The target is HisH, a subunit of bacterial imidazole glycerol phosphate synthase: MSAVTVVDTGSGNLRSVTKALAHVGGQPILSADPDVIRRAERLVVPGQGAFGAFVAAMHERGLEDALREVIAAGRPFLGICLGLQVLFDDSEEQGPVPGLGVLPGRVVRFRPRSHAYKVPHMGWNQVTRPPERADAAADPVLAGIDDGTYFYFVHSYHVAPADESSVVLWCEYETRFAAAVRKDNLFACQFHPEKSHAPGLRLLRNFVTAP

The starting design is a minibinder of 72 residues: NPVSEEELAKYLKINIPMSLFAIEFYESDIEEVESGEHGEDREEELEDLEEMLEEIQELLEFFMEKLEELEQ

Backbone model:
């Protein structure tokens, strides 16, 4: 069993995330203590709700430097929803509000032209790998997850990476947006694997067991 | 770009059953928390689960309305 530190910012689905991680053979350790987070062998950063409130909660707990240290140390990192968005330079949600600035780009609102596409984007939707990556290398977190797999989304804002080479999954909601990114040890997804049934559990198991 | 009726129908045919499955999942989880022995966070756990269940129920109602509109 692999120890996995789950960052507690006080928001969202912490029970669902820890239950899912335990179910797939992880040993989740929920913590808001920067020193515990700094020592994490594997780190999960969940988040739901407003971007600004999430960042404020991180600041109040003194977590920013600990997160940057884990990333710089090359330890496995999984961001979920706001845990993806916070990696970027800023968000326009009630903003602009600065993120961690680990990945270049911004978080922007969906602006659909058709009334058939409501905001927030809510429901199960398909993801696909960039064509140039589907044949060359499989991300170990995505092992056994085929193009066209459905994951659960609930968000009004999405990341717009300045460097699209980091995108490992795309999703279409009228237009294309980044559903997941990878840069070295960082994997992060906009969807909620803890709410996505069997494919979500497979992603989490892959994360817990990957080198 | 307008969504074709075919694309919307495909989307709904996936999302309706998945919503029903999720409802059953959260209803079971709530029942387990309500009937079991739980720690100091029992009320917070129930509130989180009930909020999630309500979200999915509202989403299912929305999908069912859209499907009904398509089949008229």
């Amino acid at each position: 069993m692999s120890a996995v530190t789950v960052v507690d910012t006080g928001s969202g689905n912490l029970r669902s995330v820890t239950k899912a991680l335990a179910h797939v053979g992880g040993q989740p350790i929920l913590s808001a203590d920067p020193d515990v987070i700094r020592r994490a062998e594997r780190l999960v950063v969940p988040g739901q709700g407003a971007f600004g409130a999430f960042v404020a909660a991180m600041h109040e707990r003194g977590l920013e430097d600990a997160l940057r240290e884990v990333i710089a140390a090359g330890r496995p990192f999984l961001g979920i929803c706001l845990g993806l968005q916070v990696l970027f330079d800023d968000s326009e949600e009630q903003g602009p509000v600065p993120g961690l600035g680990v990945l270049p780009g911004r978080v922007v609102r969906f602006r659909p032209r058709s009334h058939a596409y409501k905001v927030p984007h809510m429901g199960w939707n398909q993801v696909t790998r960039p064509p140039e990556r589907a044949d060359a290398a499989a991300d170990p977190v995505l092992a056994g997850i085929d193009d066209g797999t459905y994951f659960y989304f609930v968000h009004s804002y999405h990341v717009a990476p300045a460097d699209e080479s980091s995108v490992v999954l795309w999703c279409e909601y009228e237009t294309r947006f980044a559903a997941a990114v990878r840069k070295d040890n960082l994997f992060a997804c906009q969807f909620h694997p803890e709410k996505s049934h069997a494919p979500g559990l497979r992603l989490l198991r892959n994360f817990v067991t990957a080198p | 770009n307008p969504v074709s009726e075919e694309e919307l129908a495909k989307y709904l045919k996936i999302n309706i059953p998945m919503s029903l499955f999720a409802i059953e999942f959260y209803e079971s989880d709530i029942e387990e928390v309500e009937s079991g022995e739980h720690g100091e966070d029992r009320e917070e756990e129930l509130e989180d689960l009930e909020e999630m269940l309500e979200e999915i129920q509202e989403l299912l109602e929305f999908f069912m309305e859209k499907l009904e509109e398509l089949e008229q």

The binder lays two helices across a site built around the target's strand residues M122, W124, Y150 and Y152. Target loops add A116, Y117, K118, K195 and H197, and a helical stretch supplies the positively charged R15 and K19. All structures and binding effects here are computed, not measured. Each variant carries a binder mutation and is compared with its parent, the best design up to that point.

What does M64Q do, given that M64 on helix 2 has no steady contact with the target? It is predicted to be neutral, and the starting design remains the parent. The variant cannot be placed on the target with confidence, so its contacts offer no explanation.

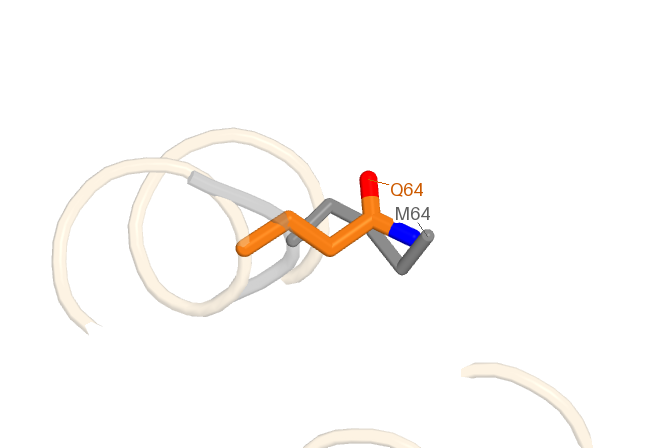
M64Q is shown with the old side chain in gray and the new one in orange; target residues, blue in close-ups, are too distant to appear. Here and below, any dashes link polar atoms that lie close in one sampled model; the description keeps to bonds found in a majority of the models.

F21 on helix 1 rests against the target's H197, so how does F21V fare? The variant ranks about the same and is not kept. Valine only grazes H197, and binder M52 loses its packing against target Y152. A large ring at position 21 seems dispensable in this parent.

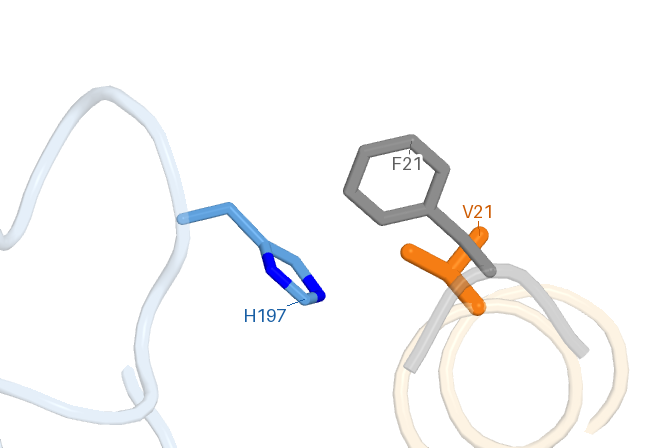
F21V is shown beside target H197.

D29 on helix 1 makes no lasting contact with the target. What follows when D29K reverses its charge? The variant is expected to be a stronger binder and becomes the parent. K29 has no steady partner either, but binder E7 gains a hydrogen bond to target Y117, while binder V3 and N15 stop packing against target Y117 and W124, respectively. The benefit may be indirect, and the contacts do not establish its cause.

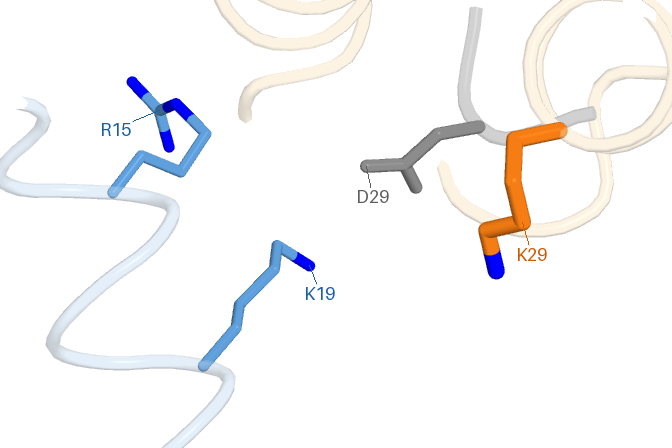
D29K is shown with target R15 and K19.

How does L59D fare on helix 2, where the leucine packs against target M122? It is predicted to be highly damaging, and leucine stays. No reliable bound arrangement emerges. Aspartate probably suits this spot poorly because it removes hydrophobic surface and brings a charge, which is costly to bury, up against methionine.

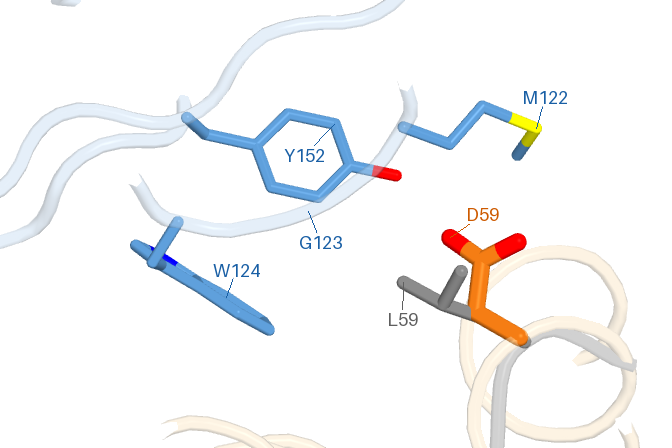
L59D is laid onto the parent's pose, with target M122, G123, W124 and Y152.

F63 on helix 2 only brushes target M122. What comes of adding a hydroxyl with F63Y? The variant ranks far worse and is dropped. Its placement is uncertain, so any reason is tentative, but the hydroxyl may lack room or a hydrogen-bond partner.

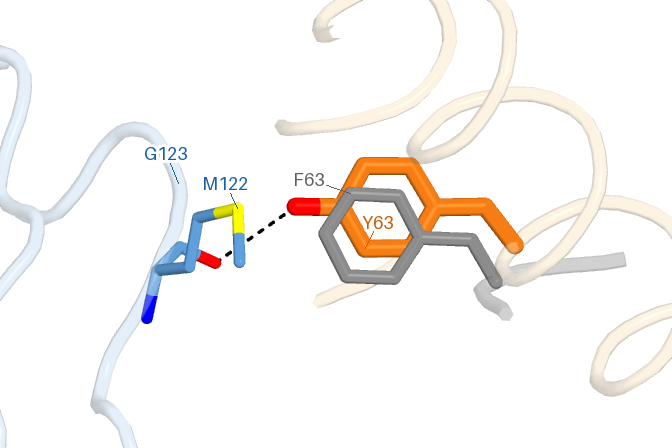
F63Y is shown near target M122 and G123.

E44 on helix 2 forms a salt bridge with target R15. Does shortening it through E44D matter? The mutation is predicted to be tolerated, though it is not carried forward. Aspartate keeps the bridge, and binder N15 and L59 gain packing against target W124 and Y152, respectively. Either acid appears able to reach the long, flexible arginine.

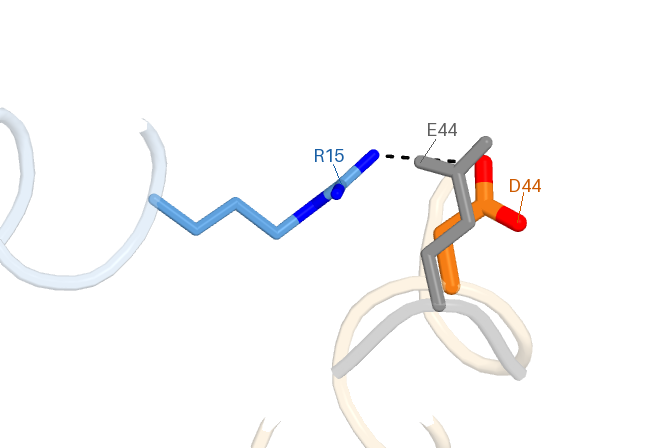
E44D is shown with target R15.

What is the effect of F25L, which replaces a helix 1 ring lying against target H197? The ranking hardly moves, and the parent is unchanged. Leucine makes only glancing contact with H197, while binder N15 regains packing against target W124. As at position 21, close contact between this one ring and the histidine seems to add little.

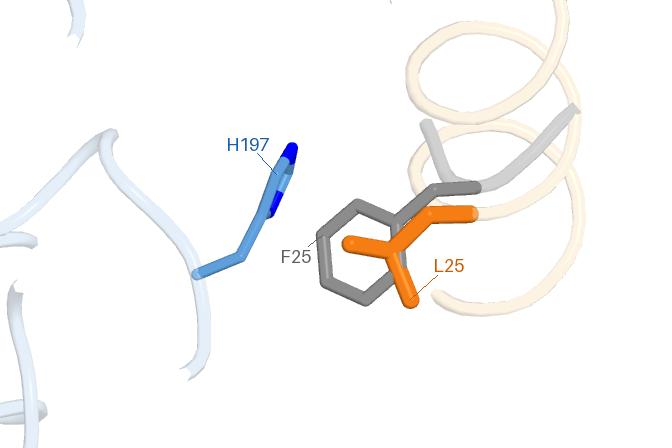
F25L is shown beside target H197.

E45 on helix 2 lies against target R15 and K19 and forms a salt bridge with the lysine. What happens with E45A? The variant is expected to be a weaker binder, so glutamate stays. Alanine loses K19 and scarcely reaches R15. The likely cost is the missing negative charge beside two basic side chains.

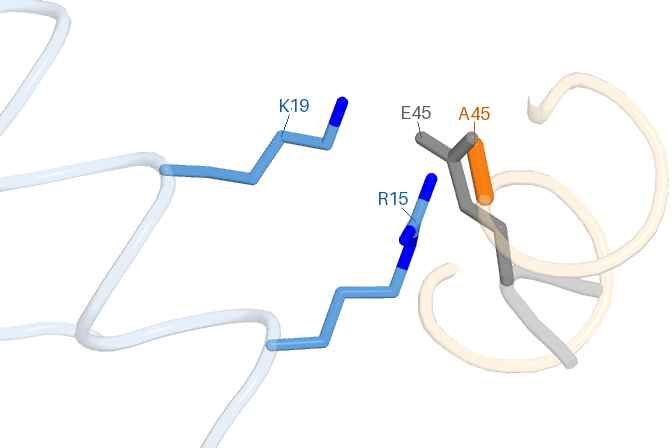
E45A is shown with target R15 and K19.

I14 on helix 1 packs against target Y150. How does trimming it with I14A turn out? This variant ranks far better and becomes the parent, now D29K+I14A. Alanine still packs against Y150. Binder L8, Y11 and N15 gain packing against target Y117, N125 and W124, respectively, although binder E7 loses its hydrogen bond to Y117. A smaller side chain plausibly lets the whole helix settle more snugly onto the target.

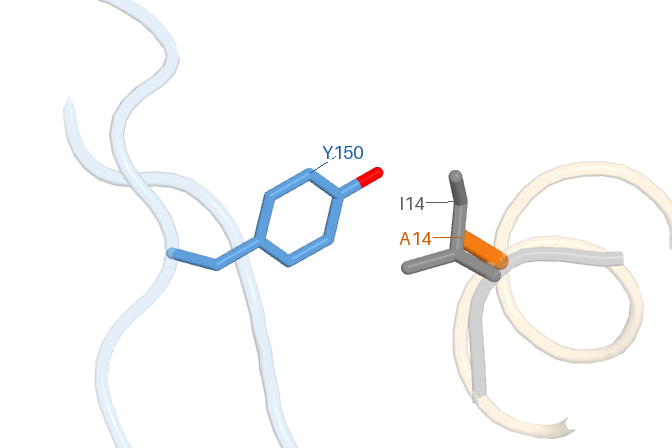
I14A is shown beside target Y150.

What does K10Y do on helix 1, where the lysine just grazes target Q126? It is predicted to be strongly deleterious and is discarded. The complex cannot be modelled with confidence, leaving the cause open. One possibility is that a bulky ring obstructs the helix where a flexible lysine can bend away.

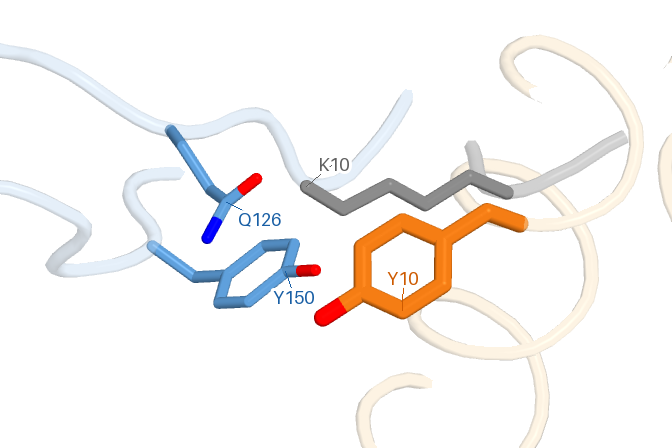
K10Y is shown with target Q126 and Y150.

Binder E45 still contacts target R15 and K19, with a salt bridge to the latter. How does E45D compare? It is predicted to be neutral, and the parent stands. Aspartate forms salt bridges with both basic residues. Together with the alanine result, this suggests that charge matters more here than side-chain length.

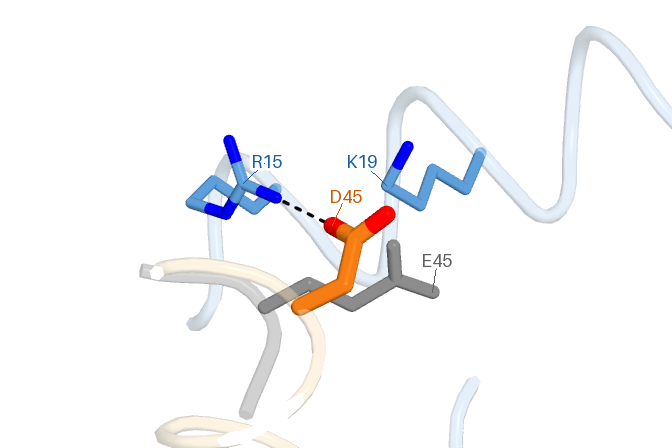
E45D is shown with target R15 and K19.

In this parent, binder F63 lightly touches target M122 and G123. What does F63M bring? The variant ranks worse and is set aside. Methionine only brushes M122, and binder L59 loses its packing against target Y152. Since tyrosine also fares poorly, phenylalanine may have the particular shape and nonpolar character that support the neighboring packing.

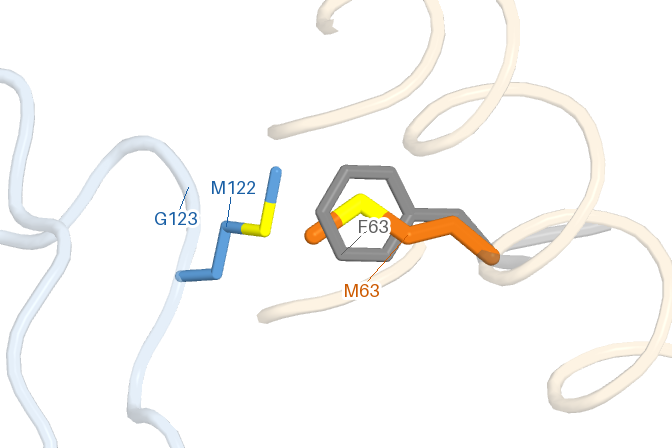
F63M is shown near target M122 and G123.

R42 on helix 2 has no steady partner on the target. Does removing its charge with R42M change anything? The variant ranks about level with the parent, which is retained. Methionine finds no lasting contact either, consistent with a position that contributes little to the interface.

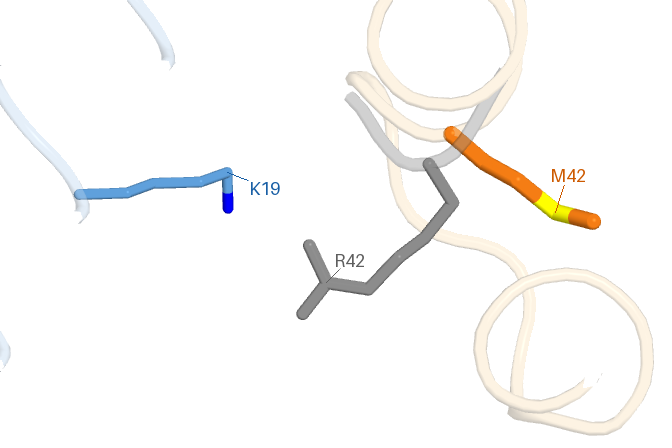
R42M is shown with target K19.

S19 on helix 1 makes only slight contact with target W124. What results from the larger, nonpolar side chain of S19L? The variant is expected to be a much weaker binder, and serine stays. Leucine does pack against W124, but binder E55 and L59 lose their packing against target M122 and Y152, respectively. The added bulk may win one local contact by displacing helix 2.

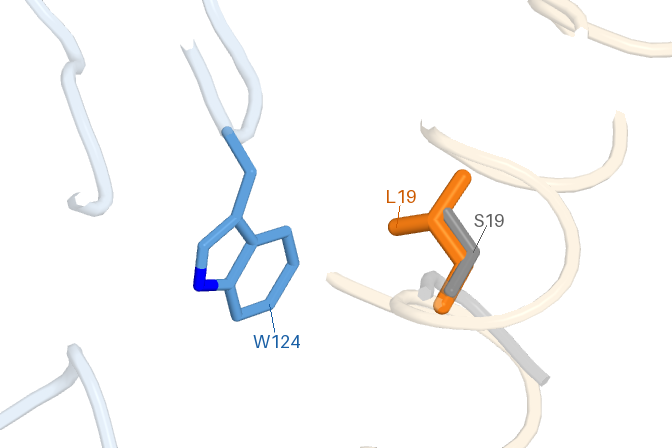
S19L is shown beside target W124.

E55 on helix 2 packs against target M122 and hydrogen-bonds to target Y152. How does E55Y fare? The mutation is predicted to be severely damaging and is not adopted. Tyrosine both hydrogen-bonds to Y152 and packs against it, but the M122 contact goes, and binder I56 loses its packing against Y152. The ring probably crowds a region that accommodates the slimmer glutamate, and the lost charge may also count.

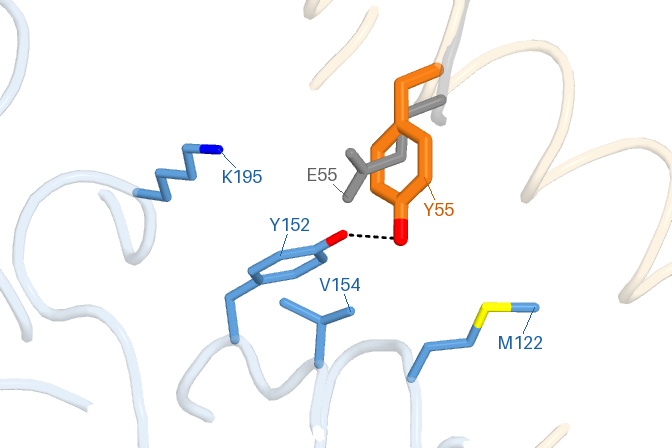
E55Y is shown among target M122, Y152, V154 and K195.

M18 on helix 1 lies against target W124 and Y150. What happens when M18K introduces a charge? It is predicted to be tolerated, with no change of parent. Lysine packs against both rings, presumably because its long hydrocarbon stem stands in for methionine while its charged tip can stay in water.

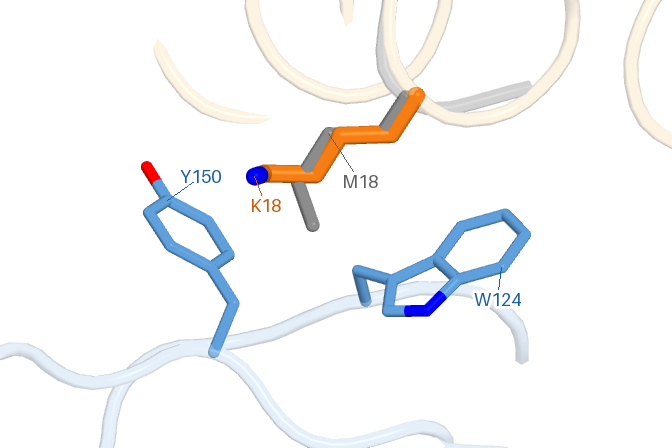
M18K is shown with target W124 and Y150.

What does F62Y do on helix 2, where the phenylalanine rests against target K118? It is predicted to be beneficial and is carried forward. Tyrosine keeps the same packing, so the contacts do not explain the gain. Its hydroxyl may simply suit the polar surroundings of a lysine.

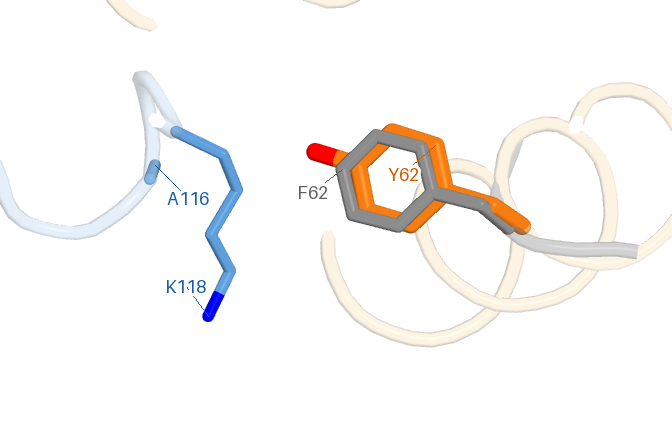
F62Y is shown with target A116 and K118.

The best design overall is D29K+I14A+F62Y, which ranks far better than the starting design and has a confidently predicted interface. Its sequence is: NPVSEEELAKYLKANIPMSLFAIEFYESKIEEVESGEHGEDREEELEDLEEMLEEIQELLEYFMEKLEELEQ

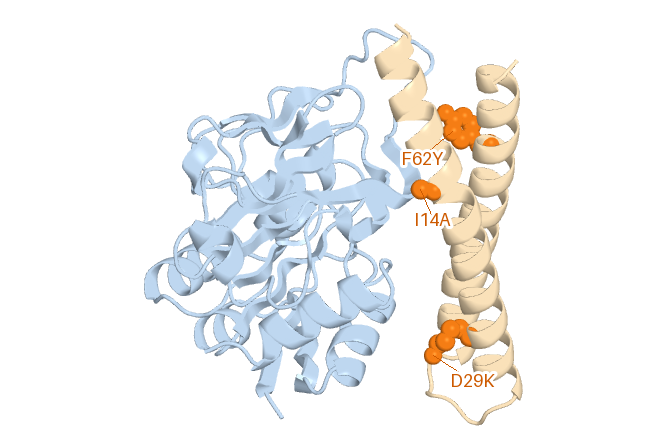
The final complex is shown with the target in pale blue, the binder in pale orange and the side chains that differ from the start as orange spheres.

On helix 1, the predictions favor a close fit, with a small alanine at binder position 14 against target Y150. In the final model, binder Y11 and N15 hydrogen-bond to the backbone of target M122 and W124, binder A22 packs against W124, and binder S4 and L8 meet the target loop around Y117, though none of these positions is tested by mutation. Binder position 18 accepts methionine or lysine against the target's aromatic rings, and either F21 or F25 can shrink individually. Lysine is preferred to aspartate at binder position 29, for reasons that remain unclear.

On helix 2, they favor acidic side chains at binder positions 44 and 45 facing target R15 and K19, glutamate at 55 and hydrophobic leucine at 59 against target M122 and Y152, tyrosine at 62 beside target K118, and phenylalanine at 63. They disfavor removing the acid at binder position 45, putting one at 59, exchanging F63 for tyrosine or methionine, and adding bulk at 10, 19 or 55, even where the larger side chain gains a contact of its own.